# Antibody replacements against an IS1595 family transposase

The target is an IS1595 family transposase.

Target sequence: MQSPALFHALLDYLEAHNTLPIDIQRFVDRWHRLRPHDAFPCPVCYLVGEEQPLAALPAQGDFEPFKCPGCQTQFDIPIDE

Starting antibody Fv, with heavy (H:) and light (L:) chains each numbered sequentially: VH: QVQLVQSGAEVKKPGASVKVSCKASGYNVLRSAINWVRQAPGQGLEWMGNIDFKDGNTNYNEKFKNRVTMTRDTSTSTVYMELSSLRSEDTAVYYCARFSFSKNSYWGQGTLVTVSS VL: DIVMTQSPDSLAVSLGERATINCKSSQSDPYDYEDFLLLTWYQQKPGQPPKLLIYWASTRASGVPDRFSGSGSGTDFTLTISSLQAEDVAVYYCQNLNLNQVTFGGGTKVEIK

In silico complex, binder last:
Amino acid sequence: MQSPALFHALLDYLEAHNTLPIDIQRFVDRWHRLRPHDAFPCPVCYLVGEEQPLAALPAQGDFEPFKCPGCQTQFDIPIDE
Amino acid sequence: QVQLVQSGAEVKKPGASVKVSCKASGYNVLRSAINWVRQAPGQGLEWMGNIDFKDGNTNYNEKFKNRVTMTRDTSTSTVYMELSSLRSEDTAVYYCARFSFSKNSYWGQGTLVTVSS
Amino acid sequence: DIVMTQSPDSLAVSLGERATINCKSSQSDPYDYEDFLLLTWYQQKPGQPPKLLIYWASTRASGVPDRFSGSGSGTDFTLTISSLQAEDVAVYYCQNLNLNQVTFGGGTKVEIK
């Protein structure tokens, strides 16, 4: 799975859950500091001051789930892209 | 449906100030940041700054920060942009806009401000 | 600050032919993961506000015809109109969406040749 698809799904999630635009920008800033081998941060945890890496789960139908072990939020990434 | 409706055209003399309003409706306006973008005749888009509707926090483009003030009135769902010490170079259409990190961006209709002697 | 440089400034294309518009960012931090720049394209017709065309570099906004496509990554991005129509005559702008400092490219005027 490509990291852009995960990033876009996280942005969709944040907007759909009425996250303030400045808080989304704070997460975007964090994401842009990622290096090639960094774990992908959970946005929900990051925005409350915690660093939690997302864990990829086995694909389920048309999506690949990612789950935060800290807050248990799951993010489903469309596979067909 | 989300709408951004701006106040009408203004004609000003150099040295004066102008205050343009932008009324937001159609969704949860407290969860938005309103951006101001201007466009001089025949020129490109120039971002001036934004204001967080909920708490009134602002980010200004350094070029304008000594002359621009953005405020909001939560009771009327309205944002204001005031530009002071006007010059002829400030003649432009001024847009308010709500940008989205995904699919939902909206622009006001624009407000022409003309600065002439 | 990131500078967004568009090229060309103007472009004349025959009806039904391909129009290609480039946008380049002046990336300021070599450690940024550049594939995630929030690159947006707008279309602006005379007397109208800009209209959202492409977001996330390559995703078409609702109602945008599929002759419009966006591509690119890192610092180099492209808007392509695969078969130019009369209604596509407009000025096109790229935007880097960063609420701390929103930046636009200088614009590309597309005309019928």

All structures and binding outcomes here are computer predictions, not measurements.

## CDR-L1 and the heavy-chain loops

Step 1. L:Tyr33 grazes target Ser3, Trp31, His32 and Leu34. What does proline in its place do?

Prediction: Predicted binding is about unchanged, and the starting design remains the baseline, the best so far. Proline only brushes target Leu34, suggesting that the tyrosine contributes little here.

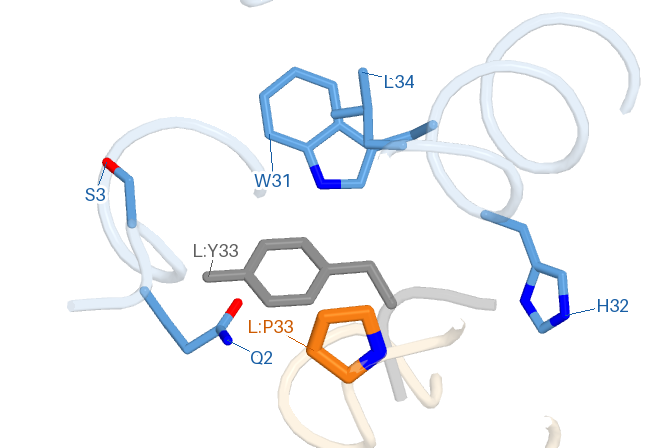
Proline (orange) in place of L:Tyr33 (gray), with target Gln2, Ser3, Trp31, His32 and Leu34 (blue). Only one of the repeated predictions is pictured each time, with dashes for its possible hydrogen bonds; the text goes by what most predictions agree on, which may be fewer bonds.

Step 2. H:Tyr27 has no stable target contact, while H:Ser100 hydrogen-bonds to target Glu15. What about serine in place of H:Tyr27 and lysine in place of H:Ser100?

Prediction: The pair comes out far behind in the prediction, with no reliable bound structure. Lysine may be too long despite its complementary charge, or the tyrosine may support its loop.

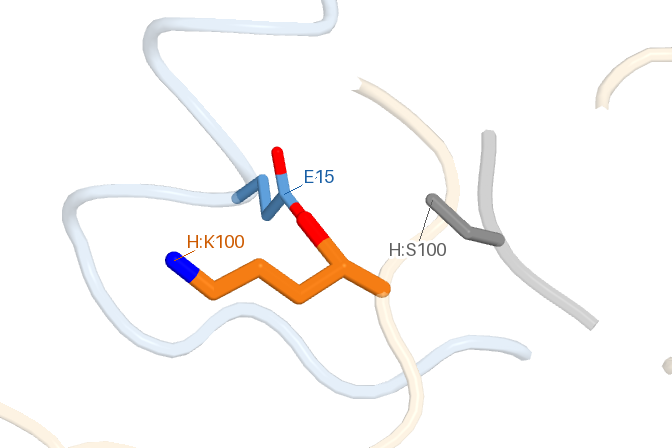
Lysine in place of H:Ser100, with target Glu15.

Step 3. L:Asp35 makes no lasting target contact. Does arginine in its place matter?

Prediction: Predicted binding is essentially unchanged, so aspartate stays. Arginine finds no steady partner either, which probably makes the charge reversal tolerable.

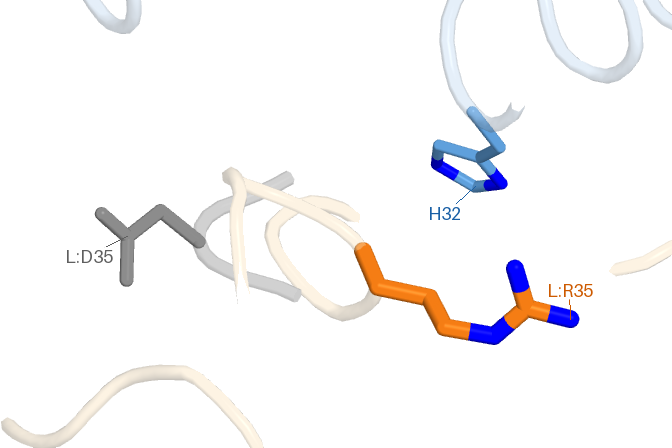
Arginine in place of L:Asp35, with target His32.

## The light chain and the target helices

Step 4. L:Leu38 rests against target Phe7 and Val28. How does arginine fare in its place?

Prediction: Predicted binding is reduced. Arginine only skims target Gln25, and the antibody shifts, gaining contacts with target Glu15, Asn18 and Gln25 while losing others with Glu15, Leu20 and Pro21. A charge probably suits the leucine's hydrophobic patch poorly.

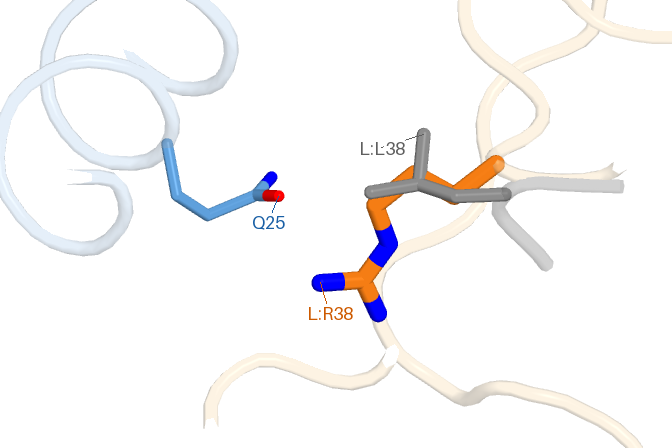
Arginine in place of L:Leu38, with target Gln25.

Step 5. L:Asp32 has no consistent target partner. What follows from asparagine in its place?

Prediction: Predicted binding is greatly reduced, and the antibody's placement becomes uncertain. The contacts do not explain this.

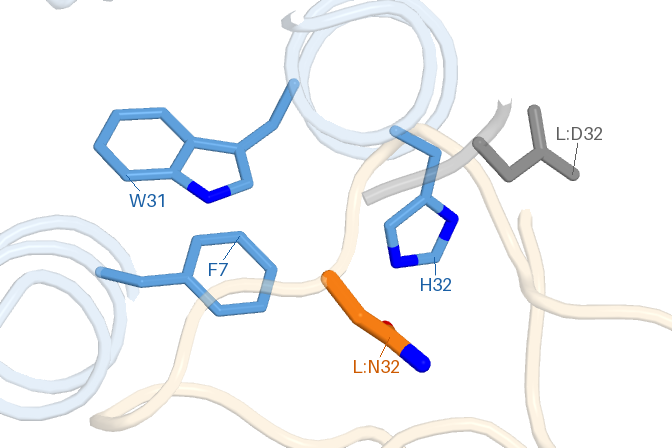
Asparagine in place of L:Asp32, with target Phe7, Trp31 and His32.

Step 6. What about phenylalanine in place of L:Leu38, the residue against target Phe7 and Val28?

Prediction: This variant falls far behind in the prediction, yielding no dependable complex. Hydrophobicity alone seems insufficient, since the rigid ring may not fit where leucine does.

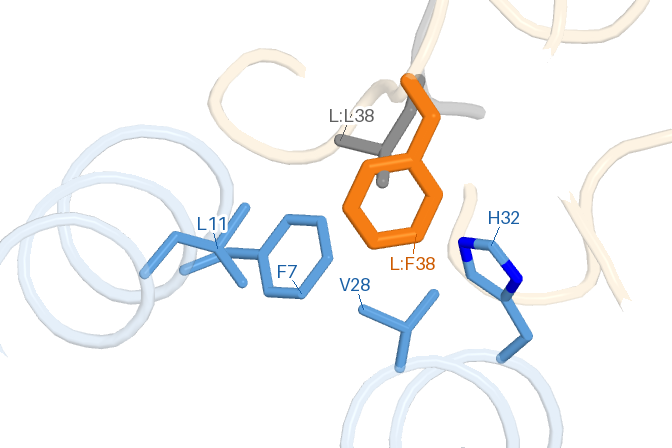
Phenylalanine in place of L:Leu38, with target Phe7, Leu11, Val28 and His32.

Step 7. L:Trp56 lies against target His8 and Asp12. What happens with phenylalanine in its place?

Prediction: Predicted binding is sharply reduced, and no clear binding mode emerges. The smaller ring may cover too little of this helix.

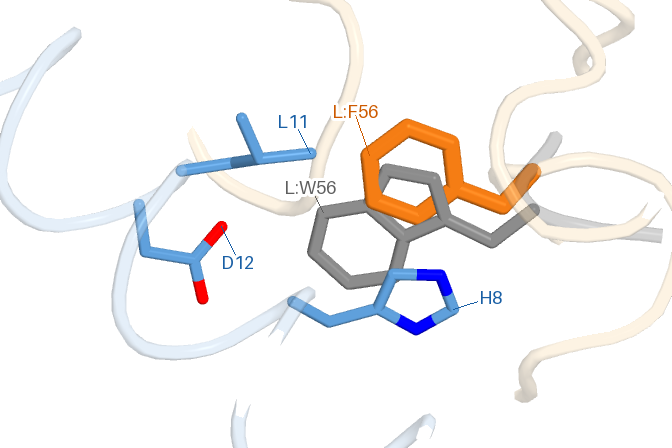
Phenylalanine in place of L:Trp56, with target His8, Leu11 and Asp12.

Step 8. L:Tyr31 leans on target Arg35. How does leucine do in its place?

Prediction: Leucine comes out far behind in the prediction, with no trustworthy contacts to inspect. A wholly nonpolar side chain may be a poor match for this polar stretch of the target.

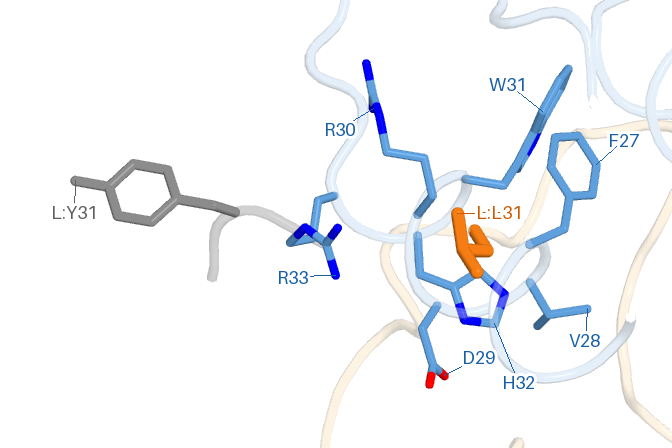
Leucine in place of L:Tyr31, with target Phe27 through Arg33.

Step 9. L:Phe36 nestles among target Ser3, Pro4, Phe7 and Trp31, and its backbone hydrogen-bonds to His32. What does tryptophan in its place do?

Prediction: Predicted binding is much reduced, leaving the complex poorly defined. The double ring is probably too bulky for this space.

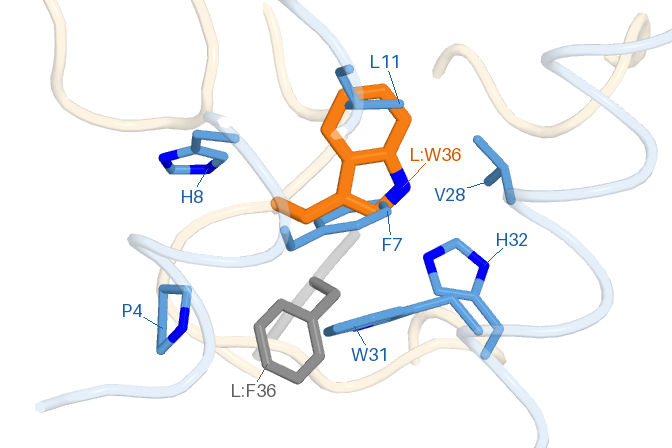
Tryptophan in place of L:Phe36, with target residues including Pro4, Phe7, Trp31 and His32.

## CDR-H3 and CDR-L3

Step 10. H:Phe101 contacts target Leu11, Glu15, Pro21, Ile24, Gln25 and Val28, with a backbone hydrogen bond to Glu15. L:Asn100 hydrogen-bonds to target Asp29. What about tyrosine in place of H:Phe101 and glycine in place of L:Asn100?

Prediction: Together they land far behind in the prediction, without a convincing bound arrangement. Burying a hydroxyl may be costly, though glycine could also loosen its loop.

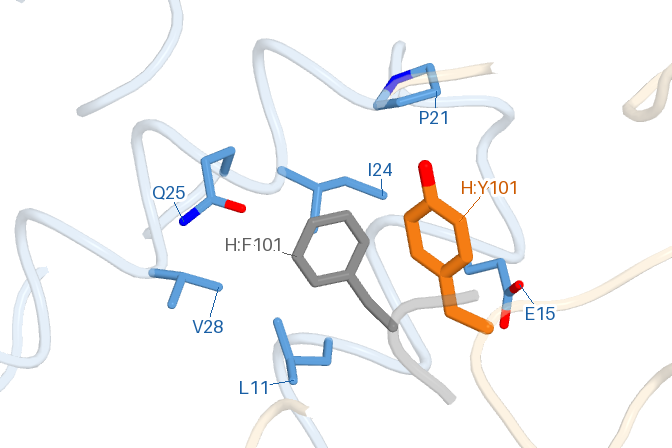
Tyrosine in place of H:Phe101, with target Leu11, Glu15, Pro21, Ile24, Gln25 and Val28.

Step 11. At those same sites, what follows from methionine in place of H:Phe101 and valine in place of L:Asn100?

Prediction: Again predicted binding is greatly reduced and the structure unreliable. Methionine lacks the flat ring and valine the hydrogen-bonding amide, so either could be responsible.

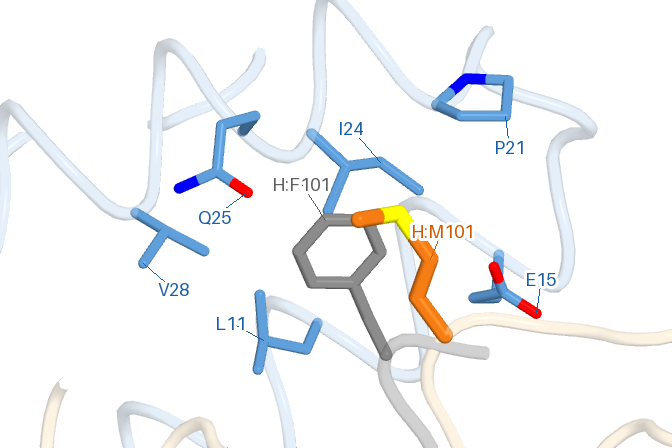
Methionine in place of H:Phe101, with target Leu11, Glu15, Pro21, Ile24, Gln25 and Val28.

## Around target Asn18, Ile22 and His32

Step 12. H:Arg31 lies along target Asn18 and Leu20 and hydrogen-bonds to the Asn18 backbone. How does serine fare in its place?

Prediction: Serine comes out ahead in the prediction and enters the baseline. It still touches target Asn18, while L:Tyr33 now settles against target Arg35 and Pro36. A shorter side chain may let the whole antibody seat better.

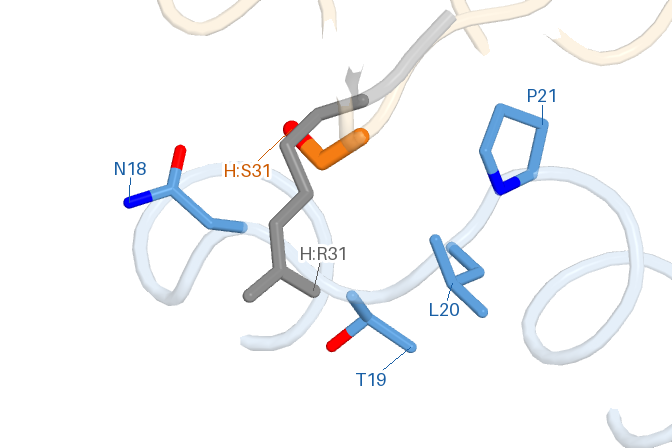
Serine in place of H:Arg31, with target Asn18 through Pro21.

Step 13. In this baseline, L:Tyr31 only brushes target His32 and Arg35, and L:Asn100 grazes target Ile22, Gln25 and Asp29. What about threonine in place of L:Tyr31 and phenylalanine in place of L:Asn100?

Prediction: Predicted binding is improved, and both replacements join the baseline. Threonine hydrogen-bonds to the target His32 backbone, and phenylalanine rests on target Ile22 and Gln25. H:Arg98 gains a salt bridge with target Glu15, and L:Leu99 reaches target Ile22. Firmer contacts at two loose sites probably help, though neither replacement can be credited alone.

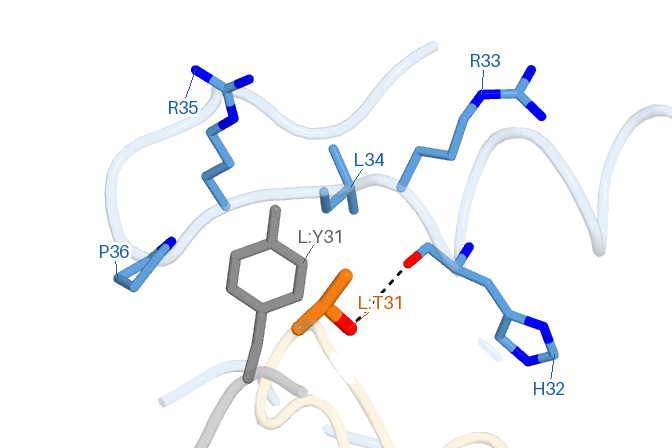
Threonine in place of L:Tyr31, with target His32 through Pro36.

## Target Glu15 and the light-chain loops

Step 14. H:Ser100 still hydrogen-bonds to target Glu15. What does glycine in its place do?

Prediction: Glycine comes out behind in the prediction. It scarcely meets Glu15, and the light chain loses contacts with target Phe7, Trp31 and Pro36. A new backbone hydrogen bond from H:Ser102 to Glu15 and a salt bridge from H:Lys103 to target Asp12 apparently do not compensate. A small side chain may steady this loop.

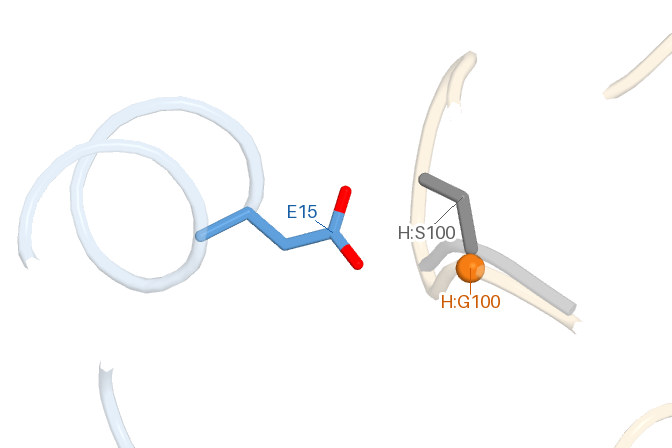
Glycine in place of H:Ser100, with target Glu15.

Step 15. What about asparagine in place of L:Glu34 and arginine in place of L:Asp35, two residues without steady target contacts?

Prediction: The pair draws roughly level in the prediction and is not kept. Asparagine meets target His32 and Leu34, with a backbone-to-backbone hydrogen bond to His32, which arginine grazes. L:Asp32 and L:Tyr33 also engage His32, but L:Tyr33 leaves target Pro36. Extra contacts need not improve predicted binding.

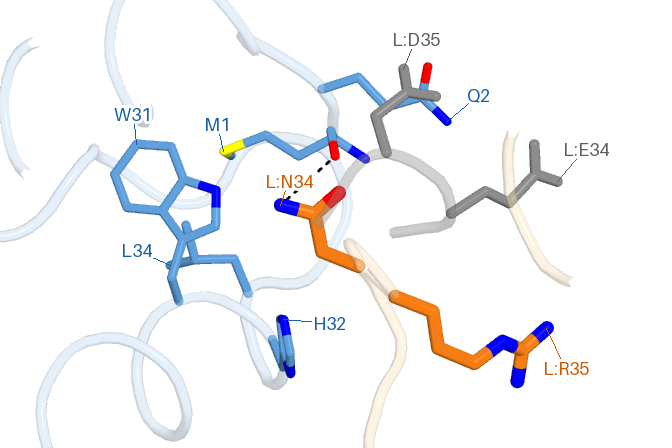
Asparagine in place of L:Glu34 and arginine in place of L:Asp35, with target Met1, Gln2, Trp31, His32 and Leu34.

Step 16. L:Thr59 has no regular target contact. Does lysine in its place matter?

Prediction: Predicted binding is about unchanged, so the baseline stands. Lysine forms a salt bridge with target Glu81, perhaps offset by the cost of shedding water.

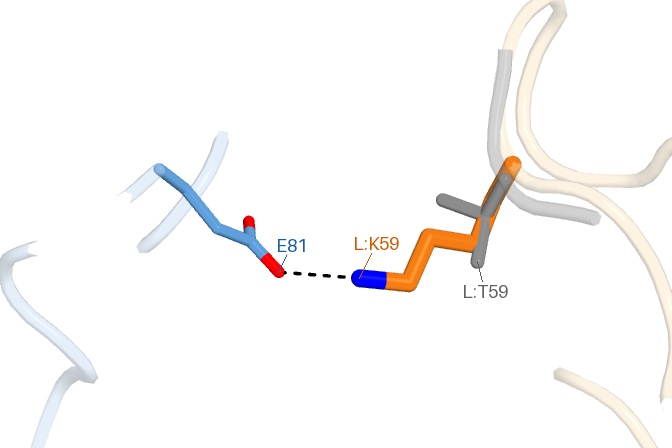
Lysine in place of L:Thr59, with target Glu81.

Step 17. H:Ser100 hydrogen-bonds to target Glu15, while L:Asp35 lacks a steady partner. What follows from threonine in place of H:Ser100 and glutamate in place of L:Asp35?

Prediction: Predicted binding is nearly unchanged, and neither is kept. Threonine sits against Glu15 and glutamate brushes target His32. H:Asn28 loses a hydrogen bond to target Asn18, H:Arg98 its salt bridge, and H:Phe101 its packing against Glu15. Threonine's own packing may offset these losses.

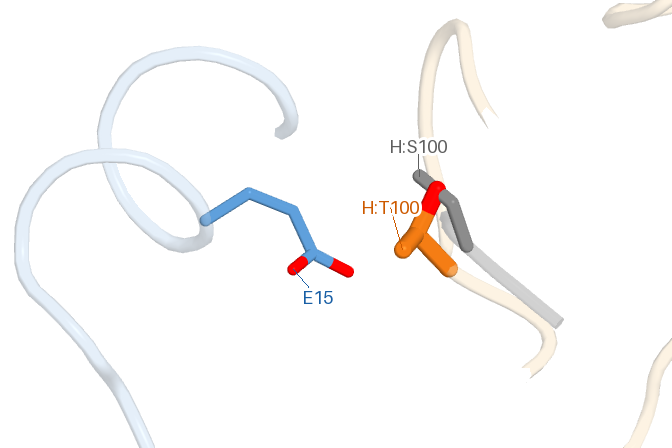
Threonine in place of H:Ser100, with target Glu15.

## The whole interface

The best design is the baseline from step 13, far ahead of the start in the prediction. It carries serine in place of H:Arg31, threonine in place of L:Tyr31 and phenylalanine in place of L:Asn100.

Final sequence: VH: QVQLVQSGAEVKKPGASVKVSCKASGYNVLSSAINWVRQAPGQGLEWMGNIDFKDGNTNYNEKFKNRVTMTRDTSTSTVYMELSSLRSEDTAVYYCARFSFSKNSYWGQGTLVTVSS VL: DIVMTQSPDSLAVSLGERATINCKSSQSDPTDYEDFLLLTWYQQKPGQPPKLLIYWASTRASGVPDRFSGSGSGTDFTLTISSLQAEDVAVYYCQNLNLFQVTFGGGTKVEIK

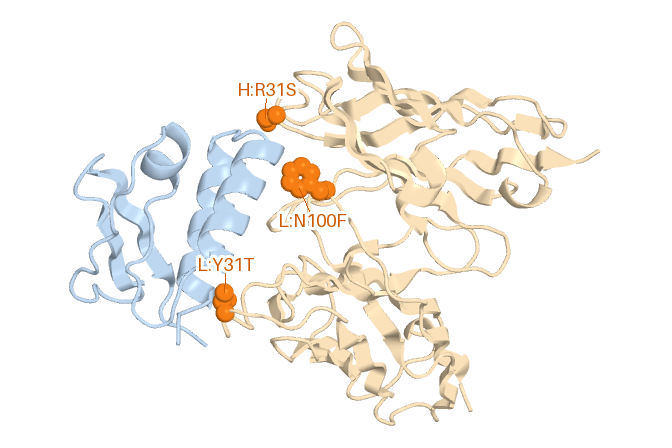
The final complex, with the target pale blue, the antibody pale orange and the replaced side chains as orange spheres.

The predictions favor closely fitted hydrophobic side chains on the target's helices: H:Phe101 against Pro21, Ile24 and Val28, L:Phe36 against Phe7 and Trp31, L:Leu38 against Phe7 and Val28, and L:Trp56 against His8, Leu11 and Asp12. Target Glu15 takes polar partners in H:Arg98, H:Ser102 and a small residue at H:100, where serine or threonine appears to serve. Also favored are a compact serine at H:31 and, as a pair, hydrogen-bonding L:Thr31 with aromatic L:Phe100.

The predictions argue against enlarging L:Phe36, shrinking L:Trp56, putting a charge or ring at L:38, or neutralizing L:Asp32. Glycine at H:100 is also disfavored, as are lysine there and replacements of H:Phe101, though those last appear only in paired changes. New contacts from L:34 or L:59 bring no clear predicted gain.